User: The target is an ABM domain-containing protein from Rhodospirillales, possibly just one domain of it. The binder is a nanobody.

Target: MQTTTPTGTLAFTVTWEAKPGEVPALTEIVRRFLPLARQESGTQLLTVQQDAADPGKFLFYEIFDDEAAFAAHQEMPHFRELILEQALPRLLKRERTRYTPL

Starting binder: QVQLQESGGGLVQAGGSLRLSCAASGNIPGILFAGWYRQAPGKEREFVASINSSGSTYYADSVKGRFTISRDNAKNTVYLQMNSLKPEDTAVYYCAVFLTTSLDKVIEKFYWGQGTQVTVSS

Predicted complex (target, then binder):
Amino acid sequence: MQTTTPTGTLAFTVTWEAKPGEVPALTEIVRRFLPLARQESGTQLLTVQQDAADPGKFLFYEIFDDEAAFAAHQEMPHFRELILEQALPRLLKRERTRYTPL
Amino acid sequence: QVQLQESGGGLVQAGGSLRLSCAASGNIPGILFAGWYRQAPGKEREFVASINSSGSTYYADSVKGRFTISRDNAKNTVYLQMNSLKPEDTAVYYCAVFLTTSLDKVIEKFYWGQGTQVTVSS
Repeated sequence: MQTTTPTGTLAFTVTWEAKPGEVPALTEIVRRFLPLARQESGTQLLTVQQDAADPGKFLFYEIFDDEAAFAAHQEMPHFRELILEQALPRLLKRERTRYTPL
Repeated sequence: QVQLQESGGGLVQAGGSLRLSCAASGNIPGILFAGWYRQAPGKEREFVASINSSGSTYYADSVKGRFTISRDNAKNTVYLQMNSLKPEDTAVYYCAVFLTTSLDKVIEKFYWGQGTQVTVSS
């Protein structure tokens, strides 16, 4: 039997569902967050899209170098200020799903 | 099914202390992130404190030095120790947790508690 252990690379999707009336604020939060998060040395890819039929649904696709890079991402001032303080209280739902990079 | 139960709220005089607890129950492999938020009447829910899976903490400026967040992983419980309470701390306090719902940790979900009232009288 041949097995391959995945590398340390992490890939995620994150989905948001916005509370009523919060889409403009959340969109601005994301526009401020993305350039800061993309400049982190451990971020390989970070994209965000709104559902074409429902702008209250956001999809993030994210790739980080390893667990240490992801942990550092979550401790950045811009993550704490924009995601934890500002975005989370405006969300009905947030889910994250792990993927194995090919 | 995951359930969150907050407790420890109540009425306290200014300068007093309270300790809030948030116990997560159900089939829970582990808590990845936990936080406390609060909402005063007529205001939006605001961030108070958080603790991540590595134990790193973060506090709103208004509570730094007075509040301490901690967790007990064996009990799947998060605590907020609130000292030197002020009337401005009066609010419903909600715990928020991000946790995996599967053993392989593929799907992770964010949950709000039901809230516990804290009232600080002058």

What does the site look like?

Advisor: It combines a helical face, including target E75, R80, L84, E85 and L88, with a strand running through R94, E95, R96 and R98. The binder's CDR1, CDR2 and framework meet the helices, while CDR3 pairs with the strand. Numbering is sequential along each chain, not by an antibody scheme.

Every structure and binding outcome here comes from computation rather than experiment. Each mutant is built on the reference, the best design so far, and compared with it.

User: What would you expect S56Q+E108D to do to binding?

Advisor: Probably weaken it greatly. In CDR2, Q56 loses serine's hydrogen bonds to target E75 and R80. In CDR3, the shorter D108 keeps the salt bridge to target R96 but loses the backbone hydrogen bond, and the pose shifts.

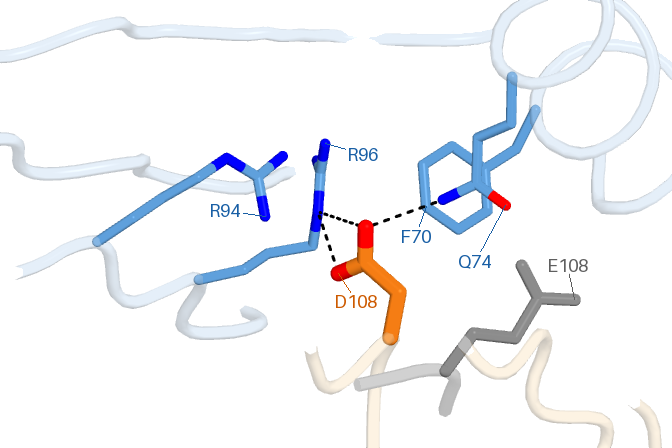
E108D near target R94 and R96, with the old binder laid onto the new pose, the old side chain gray, the new orange and target residues blue. Only one of the repeated predictions is pictured each time, with dashes for its possible hydrogen bonds; a bond that most other predictions lack is treated as absent in the text.

User: What is your best estimate for N52S+S54N?

Advisor: It weakens binding, by this estimate. Both new CDR2 residues hydrogen-bond to target E75, but binder S56 loses its bonds to E75 and R80, which may cancel the gain.

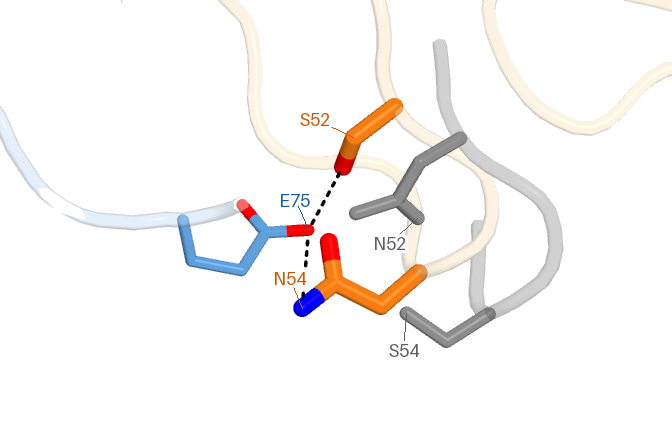
N52S+S54N beside target E75.

User: Tell me whether T57W+Y58R affects binding.

Advisor: It seems to: predicted binding weakens. W57, like threonine, only grazes target R80. R58 forms salt bridges with target E81 and E85, but puts a positive charge beside R80, where tyrosine rests without repulsion. Binder V106 also loses its backbone bond to target R98.

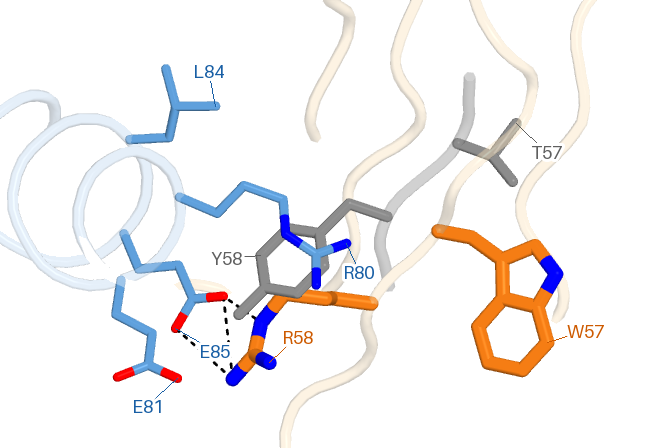
T57W+Y58R with target R80, E81, L84 and E85.

User: Is E108Y+K109D a worse binder than the reference?

Advisor: Yes, it is predicted to bind worse. Y108 gives up the salt bridge and backbone bond to target R96 and lies against E95. D109 leaves E95 to bridge target R94 and R96, and the pose shifts. Moving the acid along CDR3 apparently does not compensate.

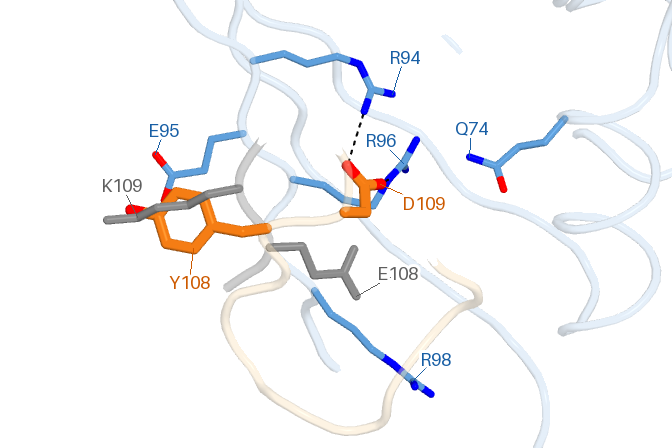
E108Y+K109D with target R94, E95 and R96.

User: Does S50V+V106S reduce affinity?

Advisor: Yes, predicted affinity falls sharply. V50 still only brushes target L84, and S106 keeps the backbone bond to target R98. Binder S56 loses its bonds to target E75 and R80, but the contacts do not explain so large a drop.

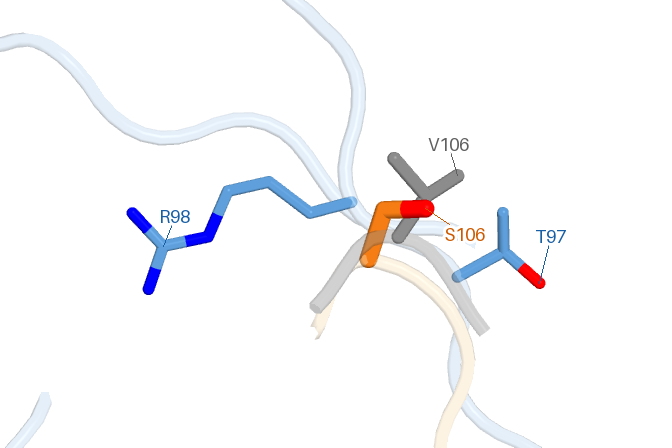
V106S beside target T97 and R98.

User: What would you expect from K105L+E108R?

Advisor: Probably much weaker binding, with no reliable placement on the target. K105 only skims target R98, whereas E108 forms a salt bridge with R96. Reversing that charge plausibly turns attraction into repulsion.

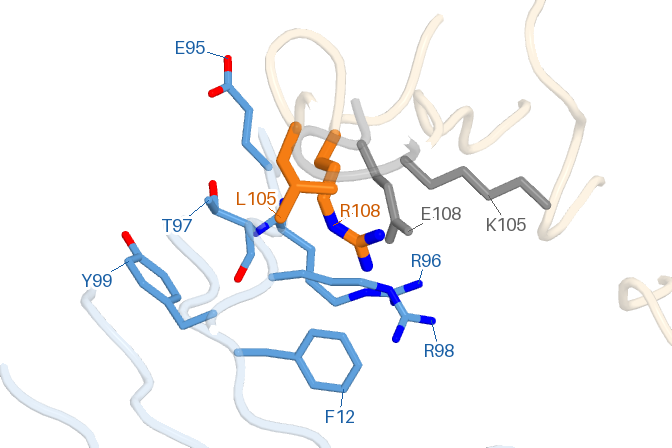
K105L+E108R laid onto the reference pose, near target R96 and R98.

User: Does Y58F+E108L strengthen, weaken or preserve binding?

Advisor: It weakens it greatly, by this estimate, and the pose is uncertain. F58 lacks the hydroxyl for bonding to target E85, and L108 lacks the charge for pairing with R96. Either could matter. The starting binder remains the reference.

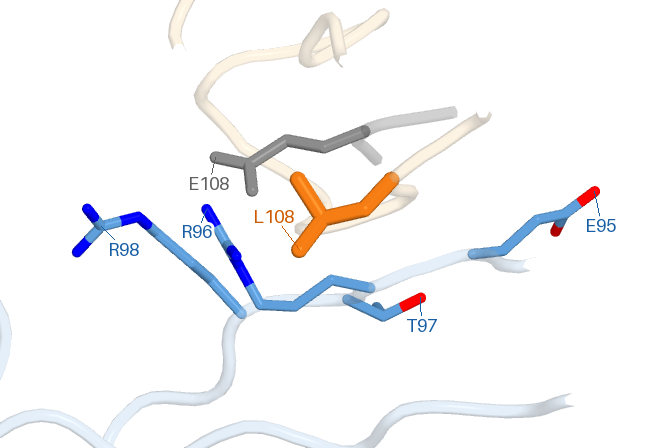
E108L laid onto the reference pose, near target E95, R96 and R98.

User: Does Y58F+K105T affect binding?

Advisor: It seems to: predicted binding is far weaker, again without a dependable pose. E108 is intact this time, which casts suspicion on losing the tyrosine hydroxyl, though threonine replacing the lysine near target R98 could also contribute.

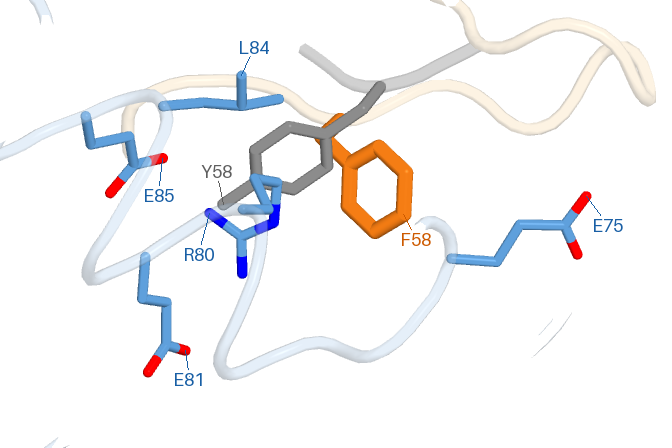
Y58F among target R80, E81, L84 and E85.

User: Does S50I+F98Y bind worse than the reference?

Advisor: Yes, in the prediction. I50 now reaches target R80 and L84, and Y98 trades phenylalanine's packing against target R96 for hydrogen bonds to R94 and R96. However, binder F47 loses L84 and S56 loses its hydrogen bonds, so the new contacts may come at their neighbors' expense.

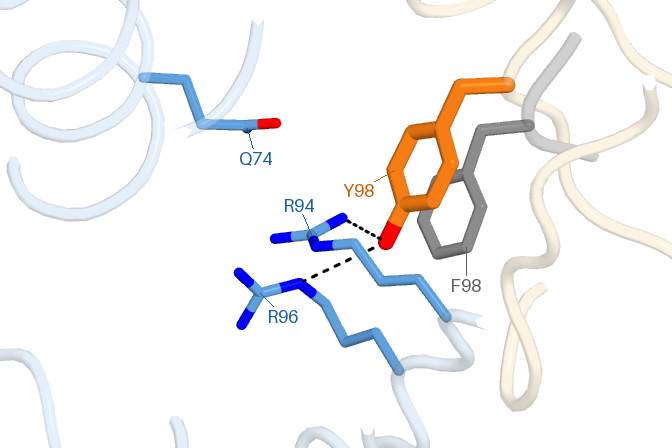
F98Y with target Q74, R94 and R96.

User: Does S54K+F110L reduce affinity?

Advisor: No, predicted affinity increases. K54 has no stable contact, where serine grazes target E75. L110 keeps phenylalanine's packing against target L88 and R94 and its backbone bond to R94. Binder E108 gains a salt bridge to R94, while framework R45 and W112 reach target P89 and L88. The smaller leucine may let its neighbors settle closer, though neither substitution is tested alone. This mutant becomes the reference.

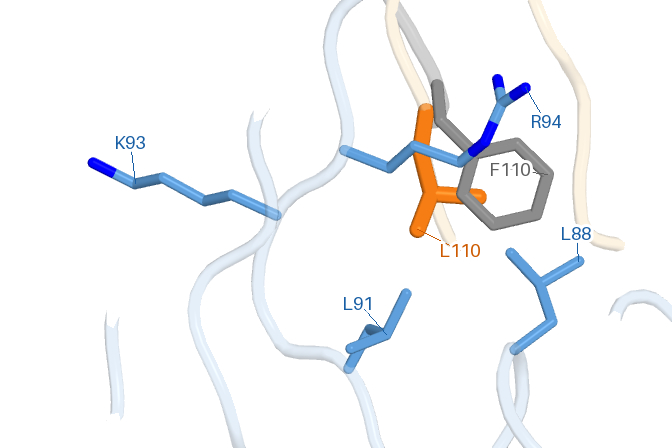
F110L with target L88, L91, K93 and R94.

User: What would you expect F33Y+F98W to do?

Advisor: Probably little to binding. In CDR1, Y33 covers target L84 and L88 just as phenylalanine does. Binder F98 now lies against target L88 and R94, and tryptophan extends that to F79 and L84 without evident benefit. The reference stays.

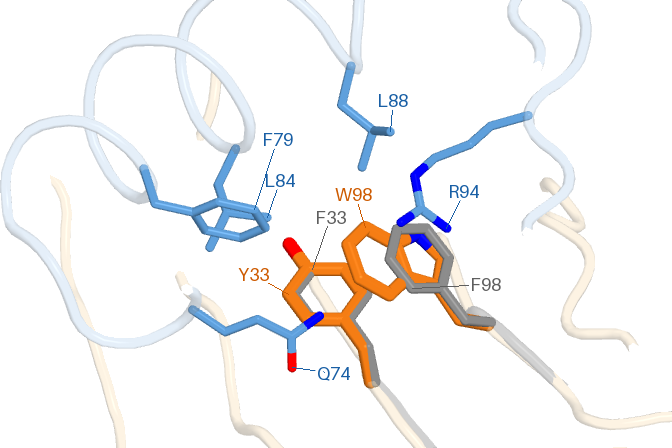
F33Y+F98W with target F79, L84, L88 and R94.

User: What is your estimate for S56N+F98L?

Advisor: It strengthens binding, by this estimate. N56 loses serine's hydrogen bond to target E75, and L98 retreats to light contact with L84 and R94. Binder N52 and Y58 lose their hydrogen bonds to target E75 and E85, but K54 gains a salt bridge to E75. That charge pair may outweigh the losses, so those hydrogen bonds look replaceable. This mutant becomes the reference.

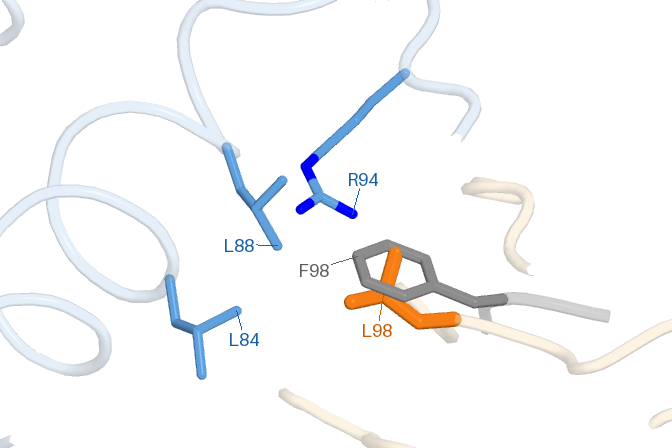
F98L with target L84, L88 and R94.

User: Tell me whether F33Y+S102D affects binding.

Advisor: It seems to: predicted binding weakens. Y33 retains target L84 and L88, and CDR3 position 102 has no lasting contact as either serine or aspartate. The contacts leave this loss unexplained.

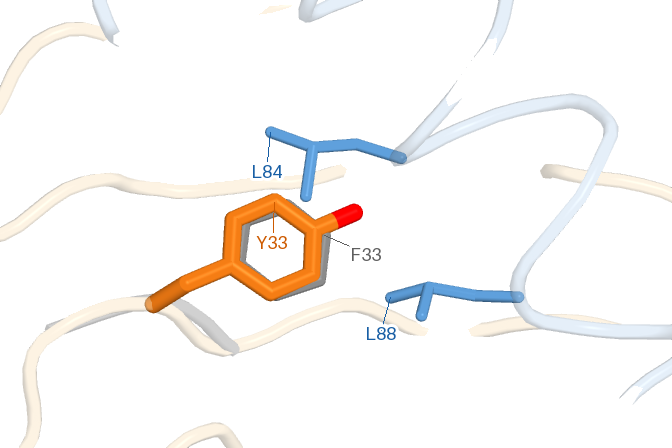
F33Y beside target L84 and L88.

User: Is F33L+V106I worse than the reference?

Advisor: Yes, it is predicted to bind far worse. L33 keeps target L84 but loses L88. V106 rests against target E95, whereas the larger isoleucine only skims E95, R96 and T97. Both hydrophobic swaps appear to loosen the fit.

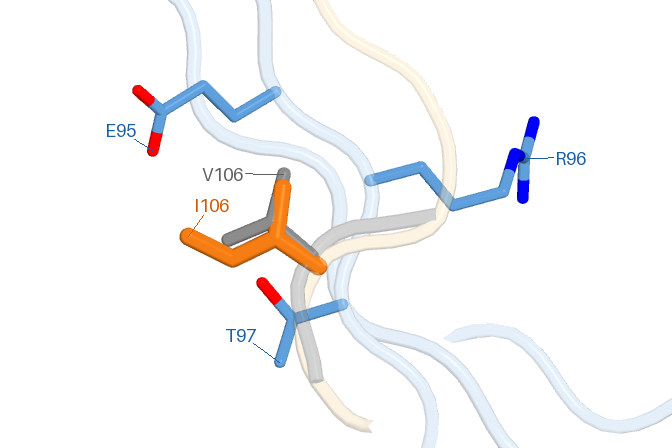
V106I beside target E95, R96 and T97.

User: Does F33Y+D104T reduce affinity?

Advisor: No, predicted affinity is steady, and the reference stays. Y33 again spans target L84 and L88, while CDR3 position 104 has no stable contact before or after. Tyrosine seems tolerated at 33, which points toward S102D in the earlier loss.

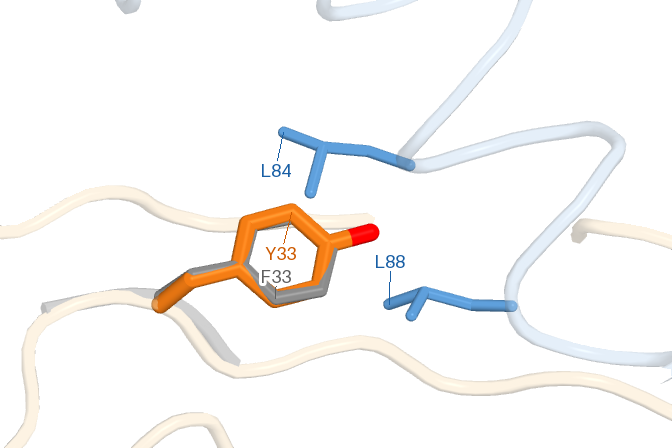
F33Y with target L84 and L88.

User: What would you expect from F33M+I107Q?

Advisor: Probably weaker binding. M33, like leucine, holds target L84 but misses L88. Q107 keeps the backbone bond to target R96 but loses isoleucine's packing against F12 and R96, and binder V106 loses target E95. A polar amide seems a poor match for the F12 ring.

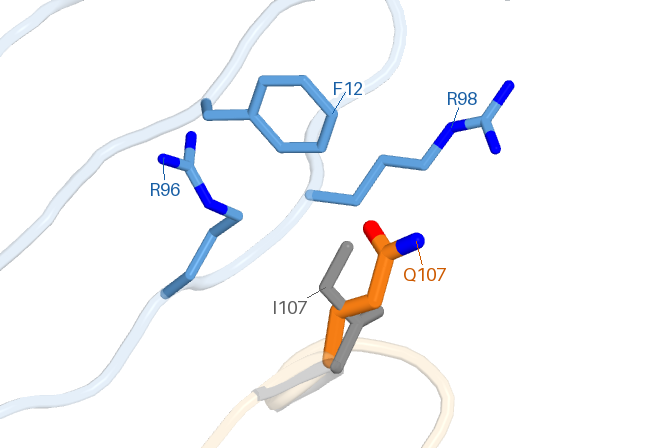
I107Q with target F12, R96 and R98.

User: Does K105R+L110I strengthen, weaken or preserve binding?

Advisor: It weakens it, by this estimate. R105 keeps lysine's contacts with target T97 and R98 and adds a hydrogen bond to Y99. I110 keeps leucine's contacts, but binder W112 loses its hydrogen bond to the target L91 backbone. Isoleucine's branching close to the backbone may disturb that neighbor.

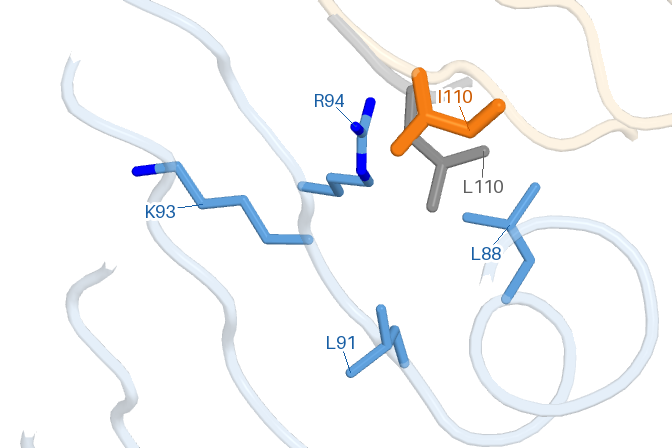
L110I with target L88, L91, K93 and R94.

User: Does F33L+Y58N affect binding?

Advisor: It seems to: predicted binding weakens greatly. L33 again misses target L88, while N58 still meets R80 with a smaller side chain. Binder N52 regains its hydrogen bond to target E75, but K54 loses its salt bridge there. Both sets of losses may contribute.

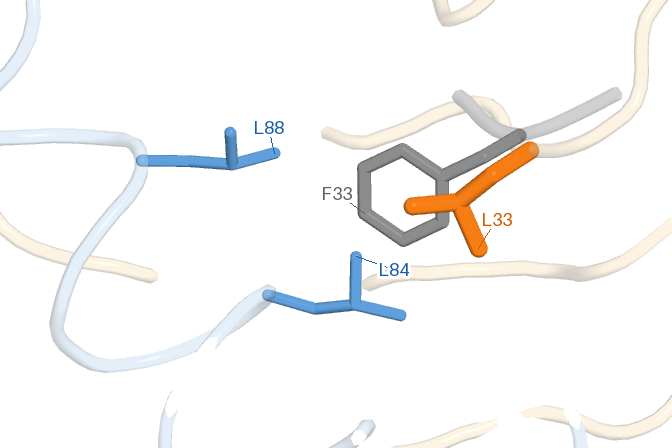
F33L beside target L84 and L88.

User: Is I107Q+E108R worse than the reference?

Advisor: Yes, predicted binding is far worse, with no trustworthy pose. In the reference, I107 lies against target F12, and E108 hydrogen-bonds to Q74 and bridges R94 and R96. Glutamine removes a hydrophobic side chain, and arginine would face two like charges.

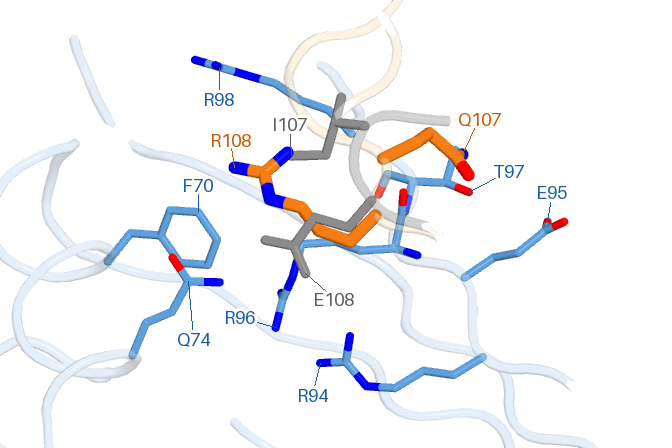
I107Q+E108R laid onto the reference pose, near target Q74, R94 and R96.

User: Which design is best overall?

Advisor: The one carrying S54K+S56N+F98L+F110L. It is predicted to bind far better than the start, with a confidently modelled interface.

Final binder: QVQLQESGGGLVQAGGSLRLSCAASGNIPGILFAGWYRQAPGKEREFVASINSKGNTYYADSVKGRFTISRDNAKNTVYLQMNSLKPEDTAVYYCAVLLTTSLDKVIEKLYWGQGTQVTVSS

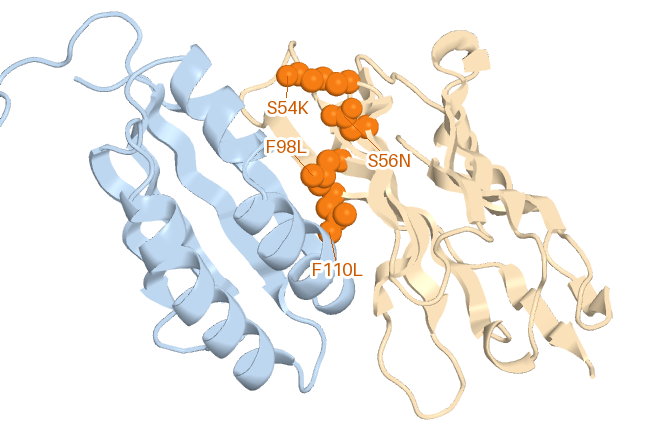
The whole final complex, with the target pale blue, the binder pale orange and the side chains that differ from the start as orange spheres.

User: What does this target want from a binder?

Advisor: The predictions favor CDR3 pairing with the target strand through backbone bonds from binder 105, 107, 108 and 110. The side chains should complement that strand: glutamate at 108 for target R94 and R96, lysine at 109 for E95, valine at 106 and hydrophobic isoleucine at 107 for F12. Leucine is favored at 98 and 110.

On the helices, they favor phenylalanine or tyrosine at binder 33 to span target L84 and L88, tyrosine at 58 against R80, and lysine at 54 for E75. Framework Y37, R45 and W112 cover target P89, with F47 against E85.

They argue against replacing binder E108 or Y58, aliphatic side chains at 33, and a polar one at 107. Extra contacts alone do not ensure better predicted binding. Since the substitutions all come in pairs, each single-position preference remains an inference.